Designing a nanobody against an NlpC/P60 domain-containing protein

The starting design is a nanobody (VHH) of 120 residues, and its target is an NlpC/P60 domain-containing protein, possibly just one domain of it.

Target sequence: MWSDVCAKYIGRRYDAQSFNCRHLAAAAFTDLTGYDANSIFGTGDNEGKFKRLKRGDFKRLQTPPYGLCVLILRDHHGQTHVALKQGLEVLHNFGSFHFGQVCLSRWETVRDEYKDFQYWVLK

Starting nanobody: QVQLQESGGGLVQPGGSLRLSCAASGSTYSIDITGWYRQDPGKGRELVALINKDGETDYAGSVKGRFTISRDNAKNTVYLEMSSLKPEDTAVYYCNALALDSGGYASMFWGQGTQVTVSS

The two are predicted to dock like this:
């Protein structure tokens, strides 16, 4: 259940090596769906992450779905950020800075602050 | 919401010093992280310094040892003390904050920016 998974992770400290935005997204997606997302985007670089998503397990949507999706976006540093979106909530490890933590944000806030969105769902 | 107002920018000679201020106001529940970024025209914003609610700080390598971030909780203000300024420090400096609303949702807020120009 989305709320229980969010409560499990909220407040965990960001670490670029061991618990970054991709690690959170993979762990929470696995908890929510049972799909082992760690093999897809929980490790490796951003380039490898795109290849795995395109392999055929996920499809890209043109608009944000109402249900769970993997949200890929560009932050204000030009770096790729990975999050989960469910309805109007975004769960992410907000850590494109030297510090950070897992937090919830409102979708409209994220939509207005970031750019270059991609929405991916399991087939 | 949180409103951030930068001040303290200006023109200074190489080797000089400036103190930037970022005053936060608004009806938010709490401010967790405050930082300074800078931007050259046509480029993305570069991290300069961060301070979190626990007082931990971090700096970009290019400014470490020359810049100091600090906070005055009574004034709800964060400072960037810049010394030994170089022409490459010329940029618009923005402060930002991560704040939680009453529902516990995080948002990032940015100030309007203050120009720092280092030239002879």
């Amino acid at each position: 259940m989305w709320s229980d998974v969010c409560a499990k992770y909220i407040g965990r400290r960001y670490d670029a090596q061991s618990f970054n935005c991709r690690h959170l997204a993979a762990a929470a997606f696995t908890d929510l769906t049972g799909y082992d997302a760690n093999s897809i985007f929980g490790t490796g670089d951003n380039e490898g992450k795109f290849k795995r998503l395109k392999r055929g397990d996920f499809k890209r949507l043109q608009t944000p779905p109402y249900g769970l999706c993997v949200l890929i976006l560009r932050d204000h540093h030009g770096q790729t950020h990975v999050a989960l979106k469910q309805g109007l909530e975004v769960l992410h490890n907000f850590g494109s800075f030297h510090f950070g933590q897992v937090c919830l944000s409102r979708w409209e806030t994220v939509r207005d602050e970031y750019k270059d969105f991609q929405y991916w769902v399991l087939k | 919401q949180v409103q951030l107002q930068e001040s303290g920018g200006g023109l200074v000679q190489p080797g000089g010093s400036l103190r930037l201020s970022c005053a936060a106001s608004g009806s938010t529940y709490s401010i967790d992280i405050t930082g300074w970024y800078r931007q050259d025209p046509g480029k993305g914003r570069e991290l300069v310094a961060l301070i979190n609610k626990d007082g931990e700080t971090d700096y970009a390598g290019s400014v470490k040892g020359r810049f100091t971030i600090s906070r005055d909780n009574a004034k709800n203000t964060v400072y960037l003390e810049m010394s030994s300024l170089k022409p490459e420090d010329t940029a618009v400096y923005y402060c930002n904050a991560l704040a939680l609303d009453s529902g516990g949702y995080a948002s990032m807020f940015w100030g309007q920016g203050t120009q720092v120009t280092v030239s002879s």

All structures and effects on binding here are a model's presumably reasonable guesses, and none is measured. Numbering runs sequentially along each chain and follows no antibody scheme. Residues are the binder's unless marked as the target's.

CDR3 lies along a target strand. A106 hydrogen-bonds to the backbone of target L104, Y105 rests on the surrounding side chains, and D101 forms a salt bridge with target R106. Nearby, L98 and M108 pack against target F94. CDR2 meets a target loop, with L50, E56 and D58 around target F99, and E56 also pairs with target R13. Framework residues Y37, R45 and W110 contact target H76 and H77, and W110 hydrogen-bonds to target E113.

Each candidate is made from, and compared with, the incumbent, meaning the best design so far.

1. Y105E replaces a CDR3 tyrosine that hydrogen-bonds to target E89 and packs against target E89, L104, S105 and R106. The predicted change in binding is a large decrease, and the starting design remains the incumbent. The model cannot place this candidate reliably. Losing the ring probably removes a broad packing surface, and a negative charge beside target E89 may add repulsion.

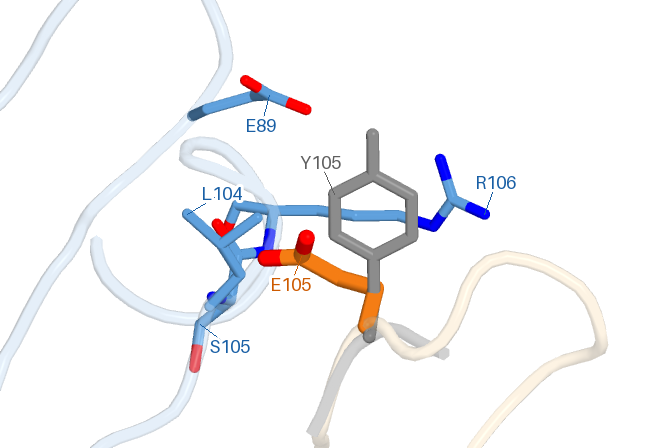
Y105E laid onto the earlier pose by target E89, L104, S105 and R106, with the old side chain gray, the new one orange and target residues blue. Dashes in these pictures mark polar contacts in a single prediction; the text follows the consensus of the predictions, so the two can differ.

2. Y59I changes a CDR2 residue with no consistent hold on the target. Predicted affinity is retained, and the incumbent stays. Isoleucine makes no lasting contact either, so this side chain seems to contribute little to the interface.

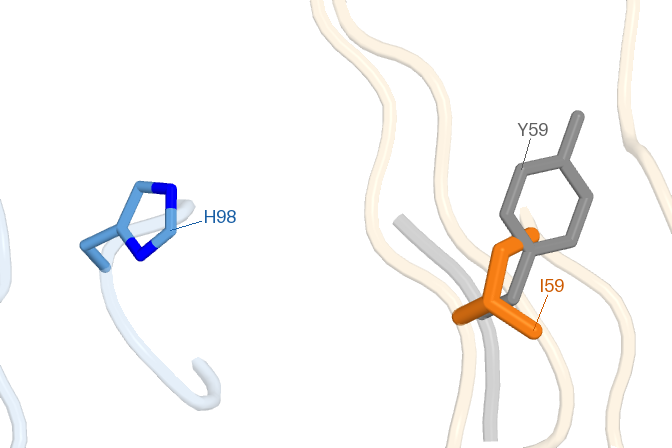
Y59I, shown with target H98.

3. D32Q alters a CDR1 aspartate that only grazes target Q101. Placed in the incumbent, it leaves expected binding about where it was and is not kept. Glutamine grazes the same residue, while R45 loses its backbone-to-backbone hydrogen bond with target H76. The charge at position 32 appears to matter little in this design.

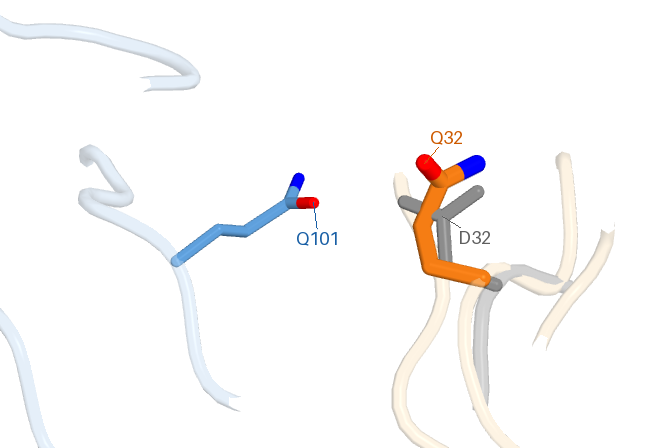
D32Q, shown with target Q101.

4. D58E lengthens a CDR2 side chain that hydrogen-bonds to target H98 and packs against target H98 and F99. With it in place, the binder is predicted to outbind the incumbent, and takes over that role. E58 gives up target H98 and lies against target F97 and F99. The extra methylene probably lets it reach across both rings, which may be worth more than an exposed hydrogen bond.

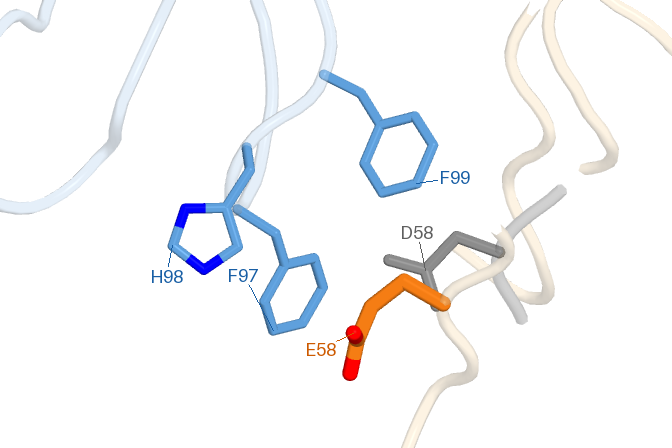
D58E, shown with target F97, H98 and F99.

5. D32E lengthens the CDR1 aspartate, which has no lasting target contact in the new incumbent. The model predicts essentially no change in binding, so D32 stays. Glutamate merely brushes target Q101, and neighboring I33 now packs against target F99. Neither contact seems substantial enough to matter.

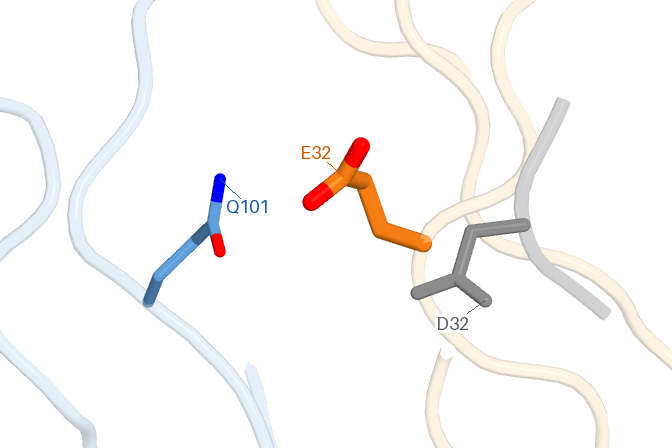
D32E, shown with target Q101.

6. I33Y+M108W introduces two aromatic residues. I33, in CDR1, has no regular target contact, while M108, in CDR3, packs against target F94. Predicted affinity improves over the incumbent, and both replacements are carried forward. Y33 lies against target F99 and G100, and W108 covers target H92 as well as F94. Larger rings plausibly bury more of this aromatic surface, but the candidate cannot show how the gain divides between them.

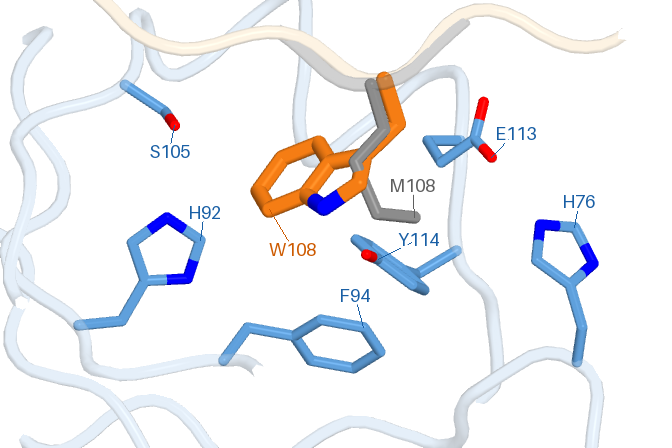
M108W, shown with target H76, H92, F94, S105, E113 and Y114.

7. E58Y+S107A replaces the glutamate lying on target F97 and F99, along with a CDR3 serine that skims target T109. The pair shifts predicted binding sharply for the worse and is dropped. The binder changes pose: Y58 keeps only target F97, and A107 still skims target T109. Y33 leaves target F99 and G100 for F97, D32 moves onto target F99, and Y37 loses target H77. Tyrosine may be too bulky at position 58, though either replacement could be responsible.

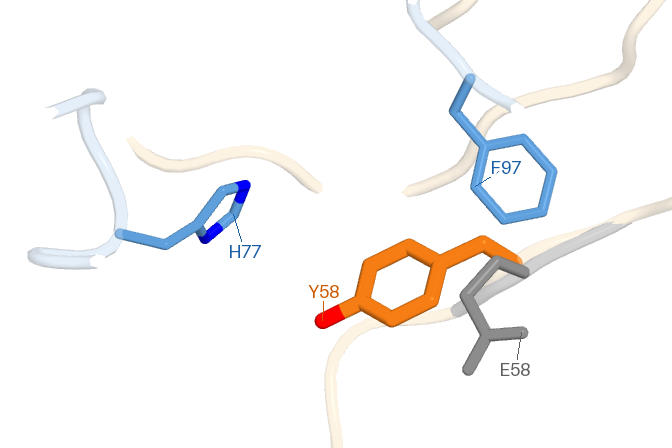
E58Y with the old binder laid onto the new pose, shown with target H77 and F97.

8. Y105D+S107P changes two CDR3 residues: the tyrosine seated on target E89, L104, S105 and R106, and the serine just touching target T109. The binder is predicted to underperform the incumbent by a wide margin, and neither replacement is kept. No dependable pose emerges. Aspartate removes the ring, as glutamate does in candidate 1, and proline may distort the backbone next to A106. Their effects cannot be separated here.

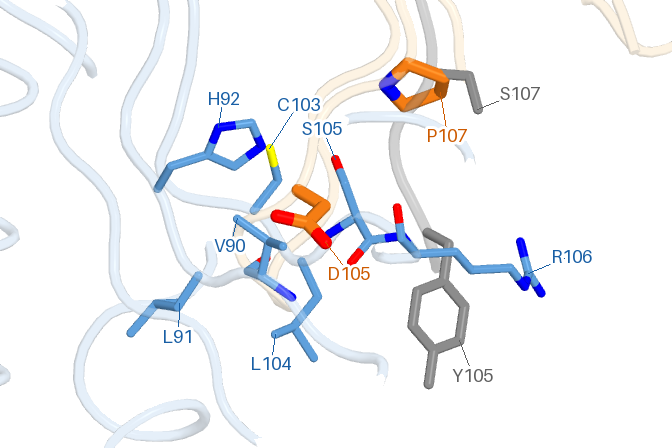
Y105D+S107P laid onto the earlier pose, shown with target V90 to H92 and C103 to R106.

9. N52M replaces a CDR2 asparagine that packs against target F99 in the incumbent. The computed change in binding is a large decrease, so N52 stays. Methionine only brushes target S96, and the pose moves much as in candidate 7. Y33 trades target F99 and G100 for F97, D32 meets target F99, and Y37 loses target H77. The longer side chain probably does not fit where asparagine does, even though it is more hydrophobic.

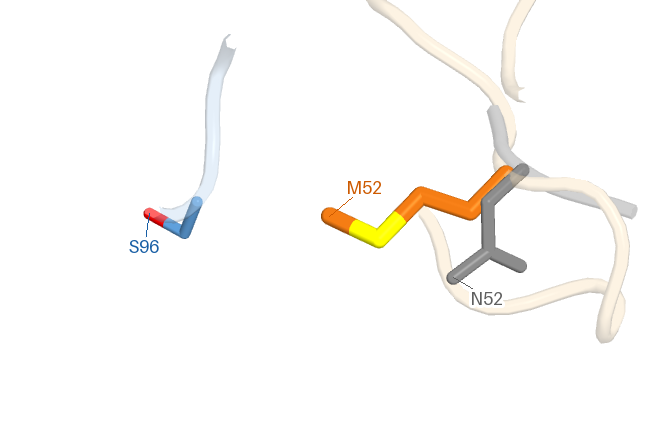
N52M with the old binder laid onto the new pose, shown with target S96.

10. Y105T puts a small, neutral residue in place of the tyrosine that contacts target E89, L104, S105 and R106. Predicted affinity falls far below that of the incumbent, which stays. Again the model finds no trustworthy placement. Since threonine is uncharged, repulsion cannot explain all the losses at this position. Their likely common cause is the missing ring, with its packing and its hydroxyl positioned for target E89.

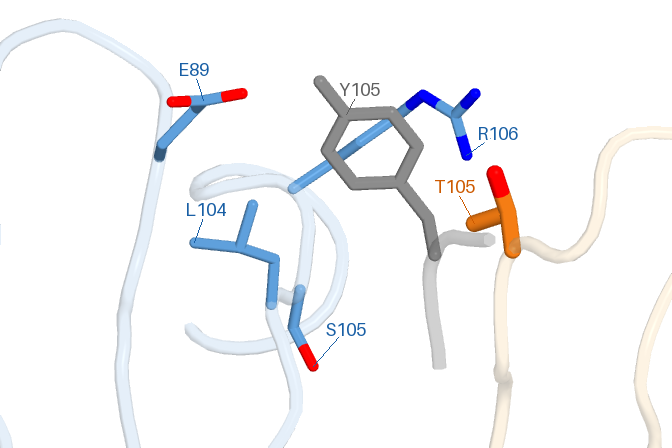
Y105T laid onto the earlier pose, shown with target E89, L104, S105 and R106.

11. L50F enlarges a CDR2 leucine that rests against target S96 and F99. Placed in the incumbent, it shifts expected binding unfavorably and is set aside. Phenylalanine touches the same target residues, but Y33 loses target F99 and W110 loses its hydrogen bond to target E113. The rigid ring seems to disturb other contacts without adding any of its own.

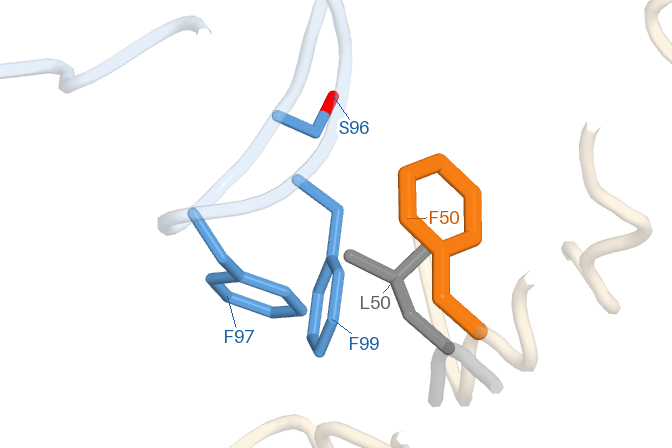
L50F, shown with target S96, F97 and F99.

12. L98I changes the branching of a CDR3 leucine that now only grazes target G100. With it in place, the binder is predicted to match the incumbent, so L98 stays. Isoleucine packs against target F94, and W108 gains target V110 and E113. These added contacts do not explain the flat result, which is a reason to judge a design by more than what it touches.

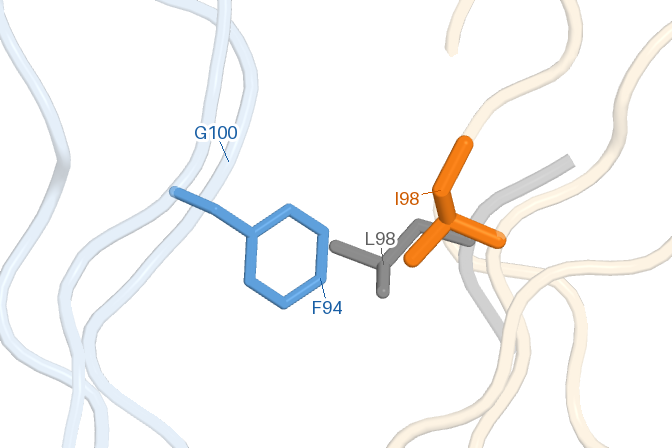
L98I, shown with target F94 and G100.

13. S107G removes the side chain of the CDR3 serine that lightly touches target T109. The predicted change in binding is a decrease, and the incumbent stands. Glycine skims target F99 and T109 in a shifted pose. L98 gains target F99, Y33 hydrogen-bonds to that residue's backbone, and W108 reaches target T109. However, Y33 loses target G100, L50 loses target F99, and R45 loses its hydrogen bond to target H77. Serine may help hold CDR3 in shape, which would also fit the predicted losses in the pairs containing alanine or proline here.

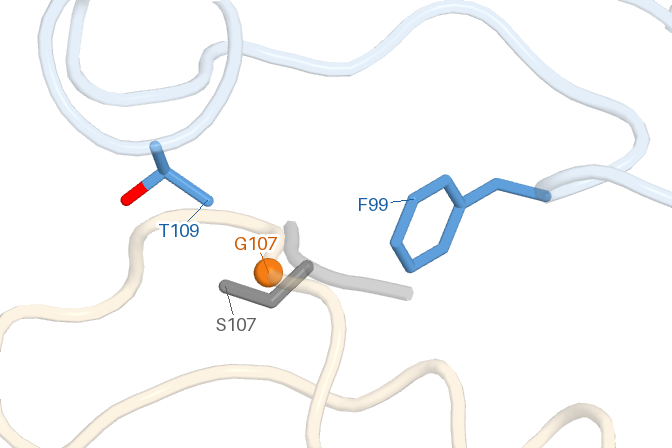
S107G, shown with target F99 and T109.

14. L50G strips away the leucine side chain that packs against target S96 and F99. Predicted affinity is diminished, and the replacement is discarded. Glycine holds no target contact. E58 gains a hydrogen bond to the backbone of target H98, but N52 loses target F99 and Y33 loses target G100. Taken with L50F, this suggests that position 50 needs a medium-sized hydrophobic side chain that fills the space without crowding it.

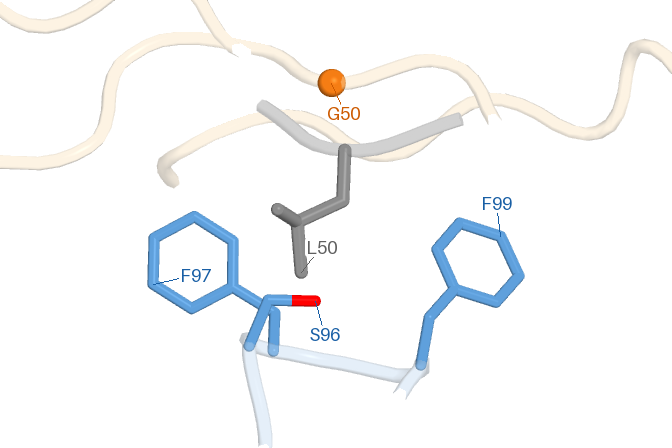
L50G, shown with target S96, F97 and F99.

15. Y33M replaces the CDR1 tyrosine lying against target F99 and G100. In the incumbent, it leaves computed binding about where it was, so Y33 stays. Methionine keeps target F99 but not G100, while W108 gains target T109 and E113. A ring is apparently not essential here, provided the side chain reaches target F99. This hints that W108 matters in candidate 6, without isolating it.

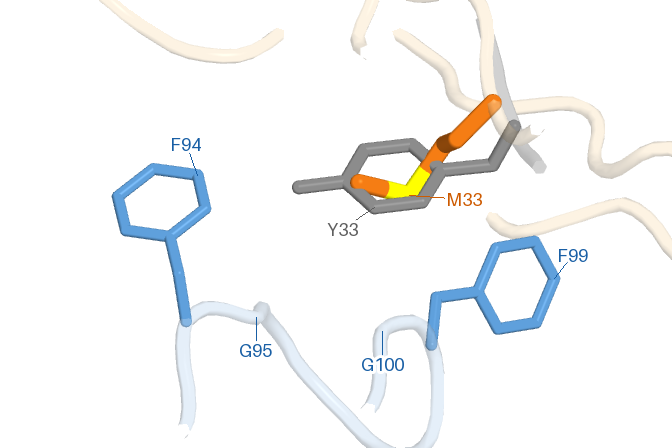
Y33M, shown with target F94, G95, F99 and G100.

16. Y29S shrinks a CDR1 tyrosine that has no sustained contact with the target. With it in place, the binder is predicted to outbind the incumbent, and the replacement is carried forward. Serine makes no sustained contact either, although W108 gains target T109, V110 and E113. Similar gains bring no predicted benefit in candidates 12 and 15, so they do not settle the cause. An indirect effect on the shape of CDR1 is possible.

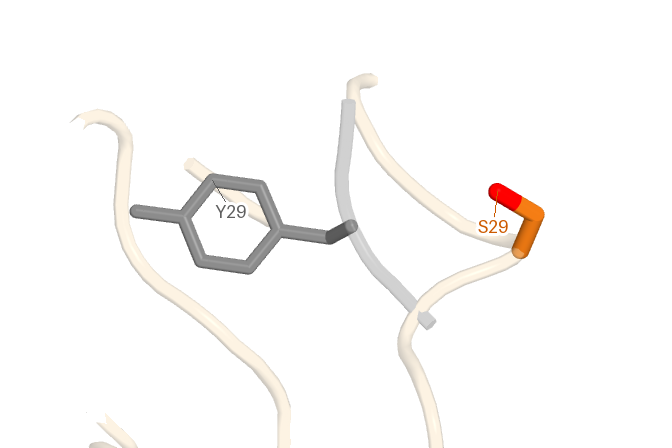
Y29S with the old binder laid onto the new pose, where no target residue is near enough to be drawn.

17. L100W enlarges a CDR3 leucine that makes no regular target contact. The expected change in binding is a large decrease, so L100 stays. The model cannot settle on a pose, and the old contacts offer no explanation. Tryptophan may crowd the nearby target surface or alter the fold of CDR3.

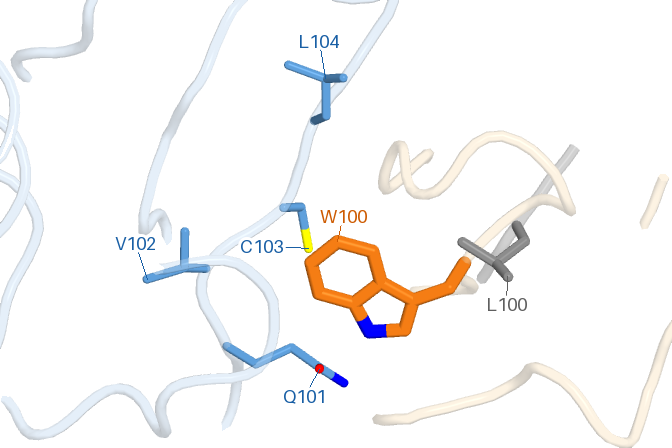
L100W laid onto the earlier pose, shown with target Q101, V102, C103 and L104.

18. D32E returns in a different setting, because the incumbent's D32 now forms a salt bridge with target R13 and a hydrogen bond with target Q101. Predicted affinity is diminished, and D32 is kept. Glutamate only brushes target Q101, and E56 takes up the salt bridge with target R13. R45 also loses its packing on target H76, and W108 loses target V110. Aspartate's length probably matters once it has partners to reach, which would explain why candidates 3 and 5 tolerate its replacement.

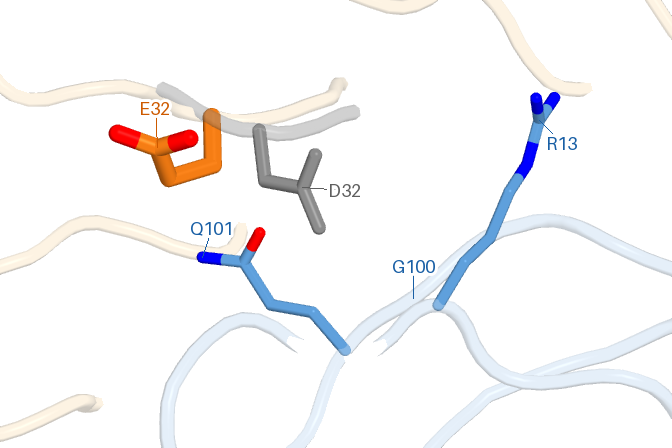
D32E, shown with target R13, G100 and Q101.

The best design overall is candidate 16, which carries Y29S+I33Y+D58E+M108W. Its interface is modelled with confidence, and it is predicted to bind far better than the starting design.

Final nanobody: QVQLQESGGGLVQPGGSLRLSCAASGSTSSIDYTGWYRQDPGKGRELVALINKDGETEYAGSVKGRFTISRDNAKNTVYLEMSSLKPEDTAVYYCNALALDSGGYASWFWGQGTQVTVSS

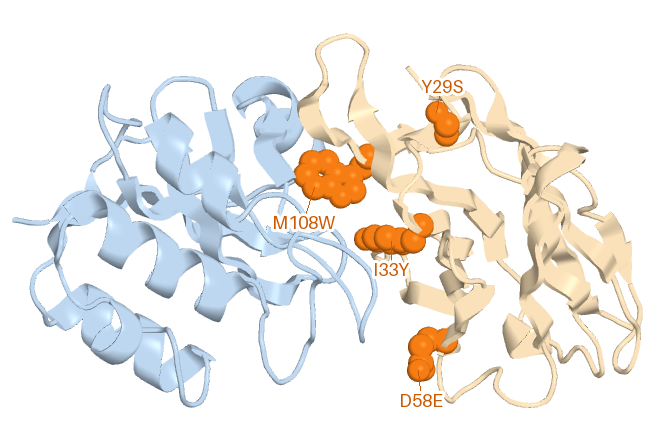
The whole final complex, with the target pale blue, the binder pale orange and the side chains that differ from the start as orange spheres.

Against this target, the predictions favor a CDR3 anchored along the strand from target C103 to R106. Position 105 calls for tyrosine, to cover that strand and hydrogen-bond to target E89. Around it, the best design retains the backbone hydrogen bonds of A106 and the salt bridge from D101 to target R106. Tryptophan at 108, introduced together with Y33, spans target H92, F94, T109, V110, E113 and Y114. Framework residues Y37, R45 and W110 hold target H76, H77 and E113.

On the loop bearing target F97 and F99, the predictions favor side chains of closely matched size: leucine at 50, asparagine at 52, glutamate at 58, and tyrosine or methionine at 33, with L47 also resting on target F97. Aspartate is preferred at 32 when it can reach target R13 and Q101. Serine is favored at 29 and 107, apparently for indirect reasons.

The predictions argue against small or acidic residues at 105, glycine at 50 or 107, and extra bulk at 50, 52 or 100. They also disfavor E58Y+S107A and Y105D+S107P as pairs. Replacements that pull the binder out of its seat around target F99 are consistently predicted to weaken binding, even when they create contacts elsewhere.